Biochemist: The target is a DUF7736 domain-containing protein from Candidatus Harrisonbacteria: MEKKKFHCGDILSIITGRLLSPRRMHGVMDLLHFMTGDNGYGRDIPGASEICANHLLRQFPQLSSYEIEIALLELNKTLMSTPSHSEKKDIVVRWLEKQIKIYGAIFLVSQIPEDEWVEENHKRMIAKKK

The starting nanobody, numbered sequentially, is: QVQLQESGGGLVQPGGSLRLSCAASGRVSGDFVASWFRQAPGKEREFVATASGGDGPTFYADSVQGRFTVSRDNAKNTVYLQMNSLKPEDTAVYYCAILWEDPDYILKYYWGQGTQVTVSS

A model of the two together, with the target as the first chain:
Amino acid sequence: MEKKKFHCGDILSIITGRLLSPRRMHGVMDLLHFMTGDNGYGRDIPGASEICANHLLRQFPQLSSYEIEIALLELNKTLMSTPSHSEKKDIVVRWLEKQIKIYGAIFLVSQIPEDEWVEENHKRMIAKKK
Amino acid sequence: QVQLQESGGGLVQPGGSLRLSCAASGRVSGDFVASWFRQAPGKEREFVATASGGDGPTFYADSVQGRFTVSRDNAKNTVYLQMNSLKPEDTAVYYCAILWEDPDYILKYYWGQGTQVTVSS
């Protein structure tokens, strides 16, 4: 099973649903394509993100800590109270720098096993049909 | 808030061509990833094509490879689907779906309302 290096911001973007990657959309899509082996576009990109987030938290359980949940709440509060887009960008960059100091900048990510990807995507499709 | 409007659908003979457009309006900034999906009556929605963000690659479903071309114009916040050599099996409602770089840094997908394509003799 191949592994690939990703920035902390790429991973946190998938886990949190916020665009935190230094490579922006490219980093998010690169991570999704790598993890799914199926380029992530084939059925439902929001569903691919959800499955990938769960798998990332299994690979890196330190990213599900209470401390990161508190940090996310503070980020959301600060962004909601800030009207300027340029100030929001600075806030996100500084927030990410704090996480890097705690968790590291680079993570070695594994692909989702093909059978797990197929099963998890099938379960999600069944749940959405209701 | 972003709104998507598909256009360019219609009735066409087998072998004909159509060009679909999907234009975004509202608070749109940054780059985007755009996908086309289609749904025929009584069938599940299926993937057709994707234009990746930035200078990234395009992807196509096997059933349309070589016949359809997806493209985008970031300046107009518009994505296109050029459909050539159309077949009756291409008859469906075509939807665009776009992932924008949201001003509030939220990763959200936006869906259009669809445009009907009918390929019939």

Structural biologist: All structures and effects on binding here are model predictions, untested by any assay.

Biochemist: The first candidate has aspartate in place of Thr50 in the nanobody's CDR2, and arginine in place of Tyr105 in CDR3. Thr50 meets the target's Tyr41, while Tyr105 lies against its Leu19, His85, Lys88, Lys89 and Val92. Are these swaps predicted to strengthen binding?

Structural biologist: No, they're predicted to weaken it, so the starting design remains the parent. Both positions lose their packing, and 105 loses its backbone hydrogen bond to Leu19. Arginine may be unwelcome beside the target's lysines.

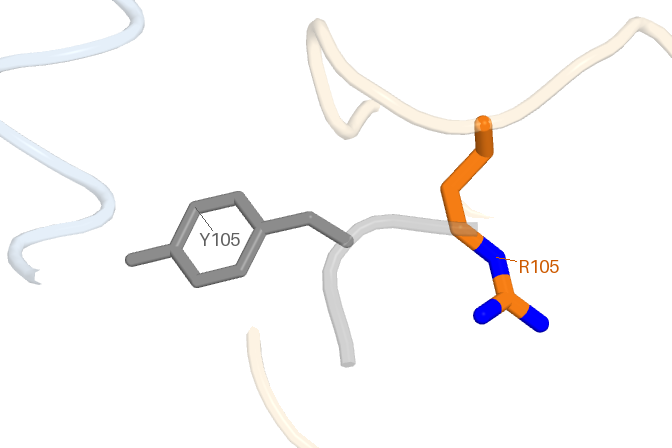
Arginine (orange) in place of Tyr105 (gray), with the old binder overlaid on the new pose and no target residue (blue) near enough to draw. In every panel, a dashed line is a polar contact in that particular model; the text follows the consensus of the predictions, so the two can differ.

Biochemist: Does alanine in place of Glu101 weaken or strengthen predicted binding? That CDR3 glutamate touches the target's Leu19 and forms a salt bridge with Arg24.

Structural biologist: It strengthens predicted binding greatly, giving a new parent. Ala101 keeps only the Leu19 contact, so the contacts don't explain the gain. Perhaps burying glutamate costs more than the bridge repays.

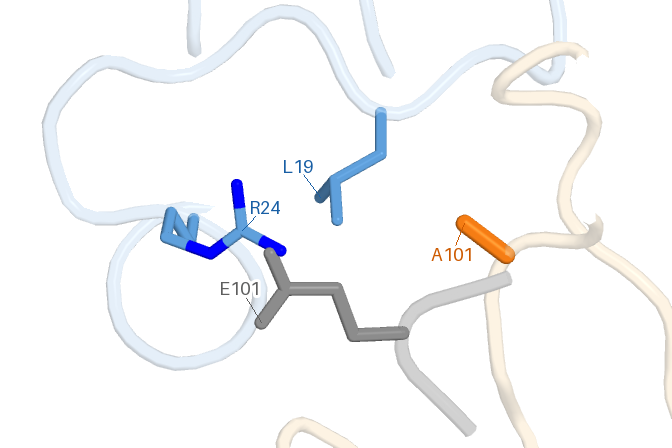
Alanine in place of Glu101, with target Leu19 and Arg24.

Biochemist: Next come tyrosine in place of Asp31 in CDR1, histidine in place of Gly56, glutamine in place of Leu107 and tryptophan in place of Tyr109. On the target, Asp31 pairs with Arg24, Gly56 grazes His26, Leu107 covers Gly17 to Leu19 and Met25, and Tyr109 meets Ile45 and Pro46. Is modelled binding preserved, improved or reduced?

Structural biologist: Reduced, in the model. His56 and Gln107 add hydrogen bonds, but the Arg24 bridge goes, as does 107's contact with Met25. Either loss could matter.

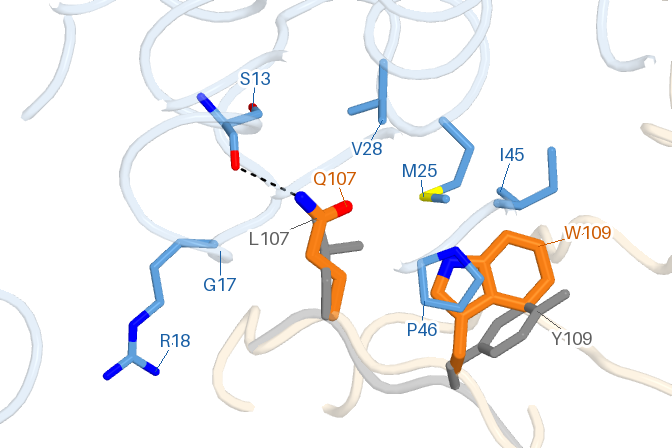
Glutamine in place of Leu107 and tryptophan in place of Tyr109, with target Gly17, Met25, Ile45 and Pro46.

Biochemist: Is binding expected to strengthen with threonine in place of Asp31, isoleucine in place of Leu99 and phenylalanine in place of Tyr105? The old residues contact the target's Arg24, Met25 and Lys88 pocket, respectively.

Structural biologist: No, it's expected to weaken. Phe105 still fills the pocket and Ile99 keeps Met25, but Thr31 cannot make the salt bridge, a possible cause.

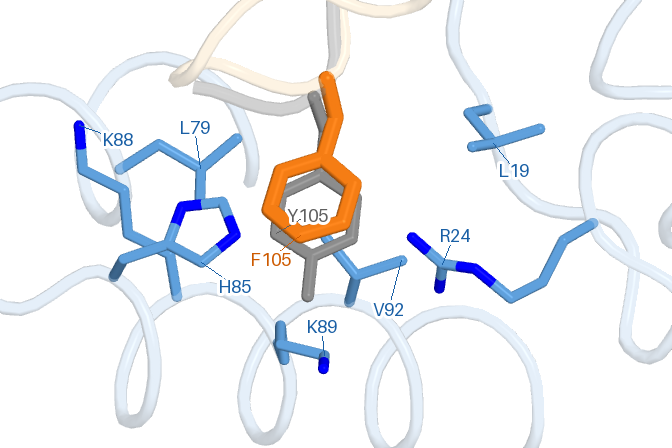
Phenylalanine in place of Tyr105, with target Leu19, His85, Lys88 and Val92.

Biochemist: Does tyrosine in place of Phe32, which only brushes the target's Met25, weaken or strengthen computed binding?

Structural biologist: Neither; the prediction is steady, and the parent stays. Tyr32 is just as peripheral, so its hydroxyl apparently adds little.

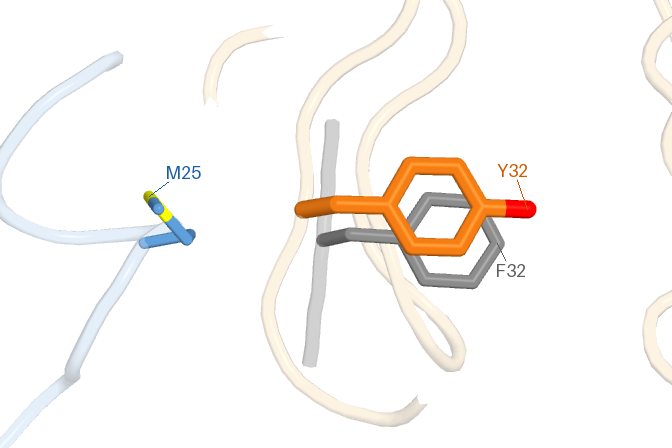
Tyrosine in place of Phe32, with target Met25.

Biochemist: How does modelled binding fare with glycine in place of Tyr105, whose ring sits among the target's Leu19, Leu79, Lys88 and Val92?

Structural biologist: Predicted binding is reduced. The backbone bond to Leu19 survives but the packing vanishes, suggesting that the ring itself contributes.

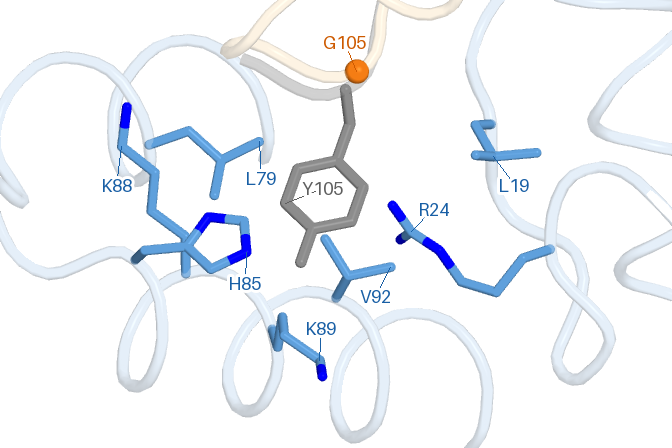
Glycine in place of Tyr105, with target Leu19, Leu79, Lys88 and Val92.

Biochemist: Are tyrosine in place of Phe32 and tyrosine in place of Ser52 likely to help? The old residues graze the target's Met25 and Met29, respectively.

Structural biologist: Yes, by prediction, and both carry forward. Tyr52 spreads across Met25, His26 and Met29 on a target helix. Since Tyr32 alone is neutral, this added packing probably explains the gain.

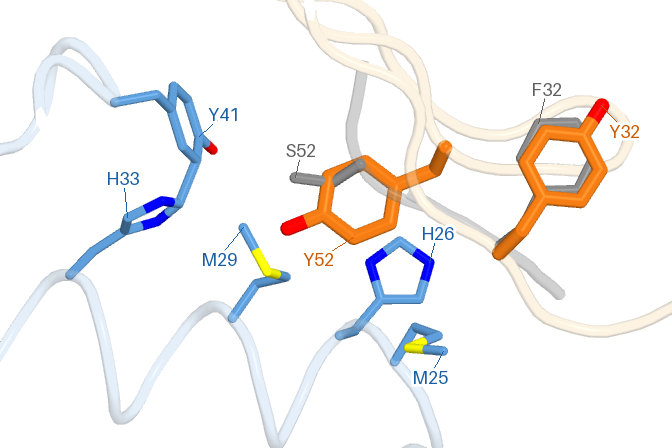
Tyrosine in place of both Ser52 and Phe32, with target Met25, His26 and Met29.

Biochemist: Take glutamine in place of Trp100, asparagine in place of Asp104 and phenylalanine in place of Tyr109. On the target, Trp100 skims Met25, Asp104 pairs with Lys88, and Tyr109 meets Pro46. Is predicted binding weaker or stronger?

Structural biologist: Neither, by prediction, so the parent stands. Gln100 has no stable contact, Asn104 hydrogen-bonds to Lys88, and Phe109 covers Ile45 and Pro46. The charge at 104 seems dispensable.

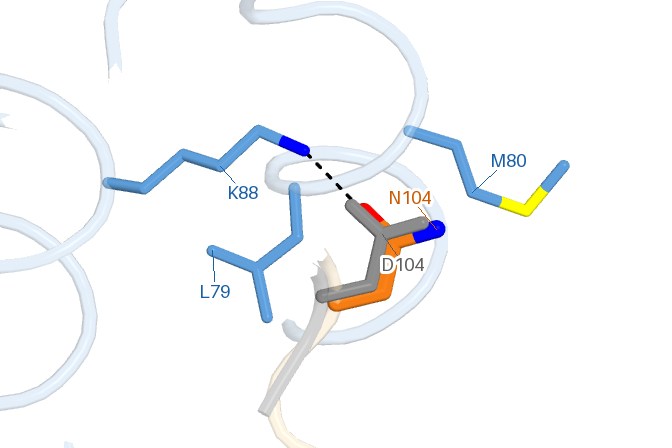
Asparagine in place of Asp104, with target Leu79, Met80 and Lys88.

Biochemist: Is computed binding preserved, improved or reduced with glycine in place of both Tyr52 and Tyr105? One ring covers the target's Met25 helix, and the other fills its Lys88 pocket.

Structural biologist: Greatly reduced, the model says. Both patches lose their packing. The drop exceeds that for Gly105 alone, suggesting that both rings count.

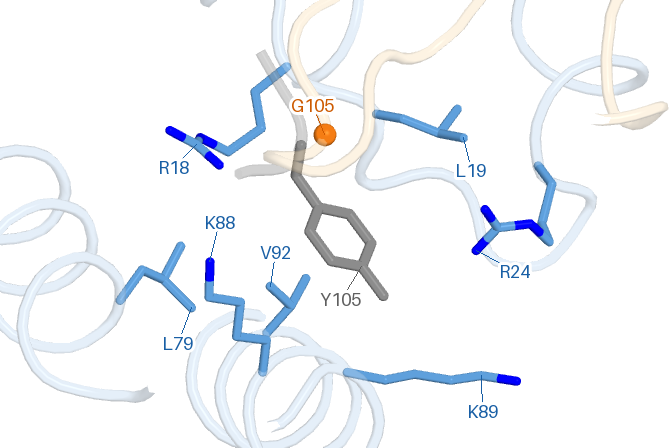
Glycine in place of Tyr105, with target Leu19, Lys88 and Val92.

Biochemist: Is a gain likely from glycine in place of Asp55, glutamine in place of Trp100 and phenylalanine in place of Tyr105? Asp55 has no steady partner, Trp100 skims the target's Met25, and Tyr105 occupies the pocket.

Structural biologist: No, it's predicted to be neutral, and the parent stays. Gly55 and Gln100 make no lasting contact, while Phe105 nestles against His85, Lys88, Lys89 and Val92. The pocket apparently needs no hydroxyl.

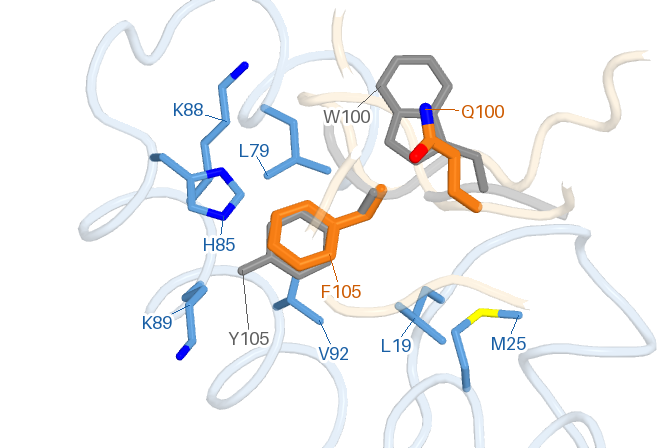
Phenylalanine in place of Tyr105 and glutamine in place of Trp100, with target Met25, His85, Lys88 and Val92.

Biochemist: Now proline in place of Thr50, asparagine in place of Asp104 and tryptophan in place of Tyr105. On the target, Thr50 grazes Tyr41, Asp104 pairs with Lys88, and Tyr105 meets Leu19, Lys88 and Val92. Does modelled binding weaken or strengthen?

Structural biologist: It weakens in the prediction. Trp105 trades Lys88 and Val92 for Arg24, His85 and Lys89. It may be too bulky, though Pro50 could also strain its strand.

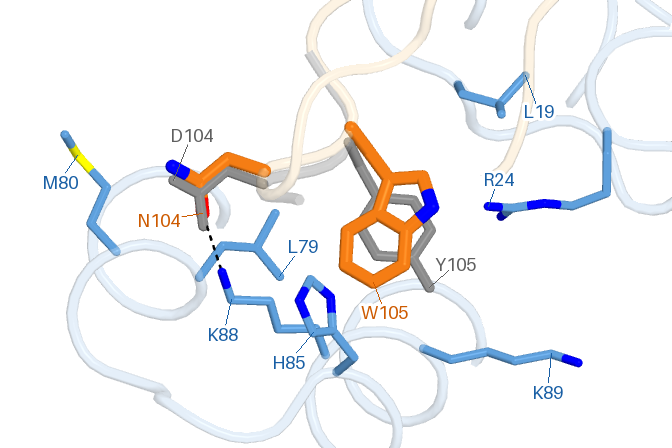
Tryptophan in place of Tyr105 and asparagine in place of Asp104, with target Arg24, His85, Lys88 and Lys89.

Biochemist: What happens to computed binding with serine in place of Ile106, which rests on the target's Arg18?

Structural biologist: It's predicted to be preserved, leaving the parent unchanged. Ser106 only skims Gly17 and Arg18, so that packing seems to matter little.

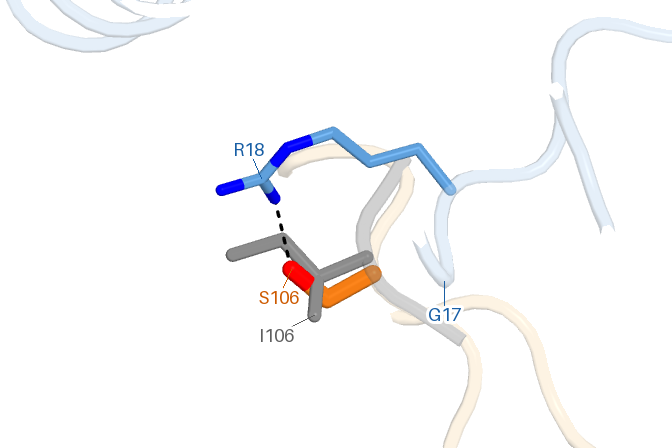
Serine in place of Ile106, with target Gly17 and Arg18.

Biochemist: Consider phenylalanine in place of Leu99, asparagine in place of Asp104 and phenylalanine in place of Tyr105. Leu99 touches the target's Met25 and Ile45, and the others contact Lys88 or its pocket. Is binding predicted to strengthen?

Structural biologist: Yes, in the model, and this becomes the parent. Phe99 also reaches Val28 and Met29, while Asn104 and Phe105 both retain Lys88. Fuller hydrophobic packing at 99 is a plausible reason, though no candidate isolates it.

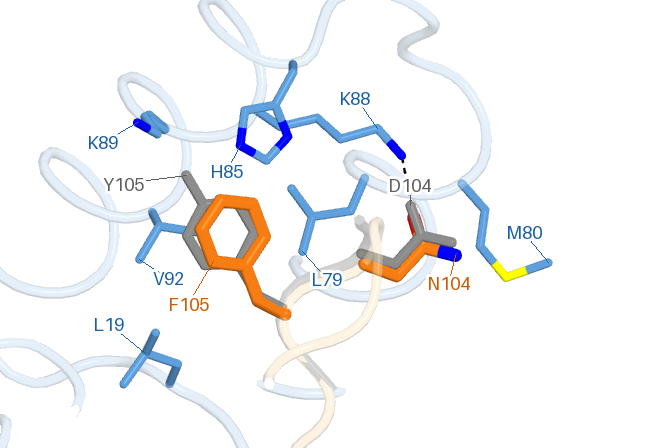
Phenylalanine in place of Tyr105 and asparagine in place of Asp104, with target His85, Lys88, Lys89 and Val92.

Biochemist: Does glutamate in place of Pro103, whose backbone hydrogen-bonds to the target's Lys88, weaken or strengthen modelled binding?

Structural biologist: It weakens predicted binding. That bond persists, though the nanobody's Phe37 loses the target's Tyr41. Proline may help hold CDR3 in shape.

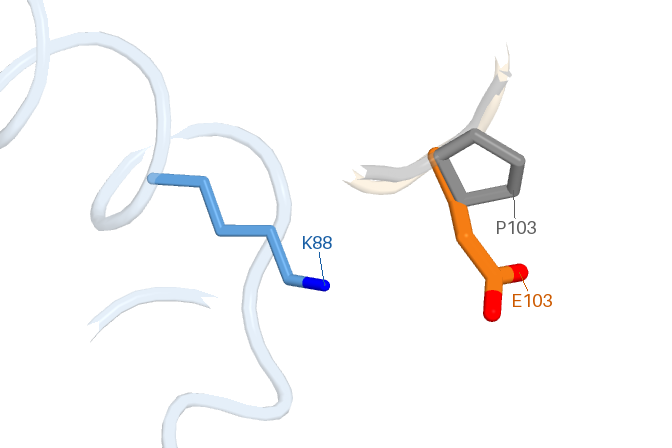
Glutamate in place of Pro103, with target Lys88.

Biochemist: Next are asparagine in place of Asp31, arginine in place of Asn104 and isoleucine in place of Leu107. On the target, the old residues engage Arg24, Lys88 and the patch around Leu19, Met25 and Val28. Is computed binding preserved, improved or reduced?

Structural biologist: Sharply reduced, by prediction. The model finds no reliable binding arrangement, so contacts can't explain it. Removing an acid and adding a base near positive target residues may be responsible.

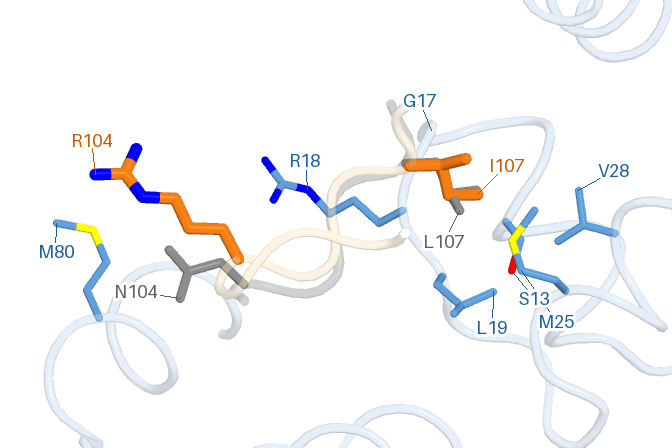
Isoleucine in place of Leu107 and arginine in place of Asn104, with target Leu19, Met25, Val28 and Met80.

Biochemist: Are lysine in place of Tyr32 and serine in place of Ile106 likely to help? Tyr32 brushes the target's Met25, and Ile106 leans on Arg18.

Structural biologist: No, they're expected to weaken binding. Both new residues make only glancing contact. Ser106 is neutral in an earlier parent, so suspicion falls on lysine, perhaps for its charge.

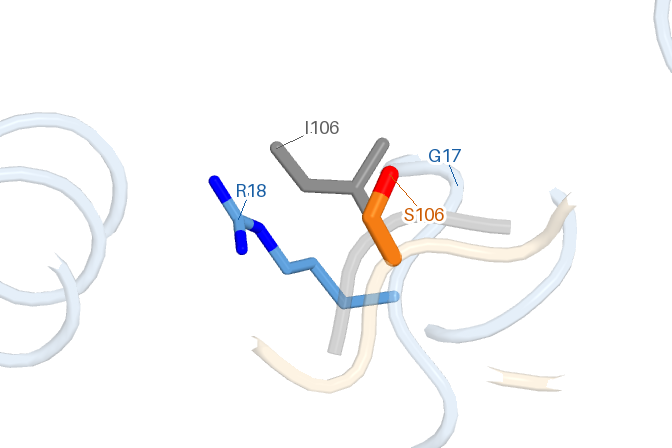
Serine in place of Ile106, with target Gly17 and Arg18.

Biochemist: Take proline in place of Gly53, aspartate in place of Gly56, glutamine in place of Trp100 and phenylalanine in place of Tyr109. Neither glycine has a steady partner, Trp100 skims the target's Met25, and Tyr109 contacts Gly42, Ile45 and Pro46. Is predicted binding weaker or stronger?

Structural biologist: Stronger, in the model, and all are kept. Pro53 settles on Met25 and His26, Asp56 makes a backbone hydrogen bond with His26, and Tyr52 gains a hydrogen bond to the target's Asp30. A firmer CDR2 may explain it, but the swaps aren't separated.

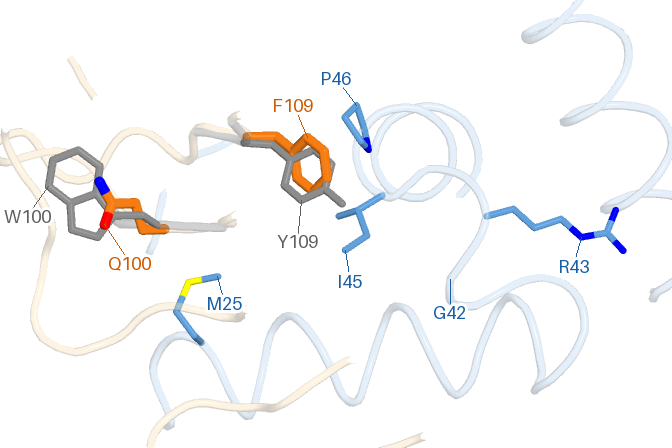
Phenylalanine in place of Tyr109 and glutamine in place of Trp100, with target Met25, Gly42, Ile45 and Pro46.

Biochemist: Which design is best overall?

Structural biologist: That last one, predicted to bind far better than the start, with a confidently modelled interface: QVQLQESGGGLVQPGGSLRLSCAASGRVSGDYVASWFRQAPGKEREFVATAYPGDDPTFYADSVQGRFTVSRDNAKNTVYLQMNSLKPEDTAVYYCAIFQADPNFILKFYWGQGTQVTVSS

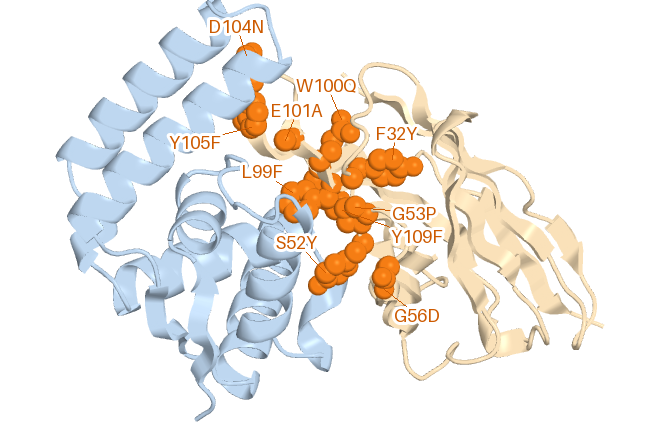
The final complex, with the target pale blue, the nanobody pale orange and changed side chains as orange spheres.

Biochemist: So what does this target want from a binder?

Structural biologist: The predictions favor hydrophobic cover for its Met25, Val28 and Met29, supplied by the nanobody's Tyr52, Phe99 and Leu107, with Pro53 alongside. They favor phenylalanine or tyrosine at 105 in the Lys88 pocket, and an aromatic ring at 109 over Ile45 and Pro46. The backbones of 105 and 107 pair with the target's Leu19 and Gly17, while framework Phe37 and Phe47 and CDR2's Phe59 cover the region around its Tyr41.

They also favor alanine over glutamate at 101, proline at 103, aspartate or asparagine at 104, and aspartate at 31 facing the target's Arg24. Positions 100 and 106 look tolerant. Avoid stripping the rings from 52 and 105, and be wary of positive charge at 32, 104 or 105, although those swaps appear only in combinations.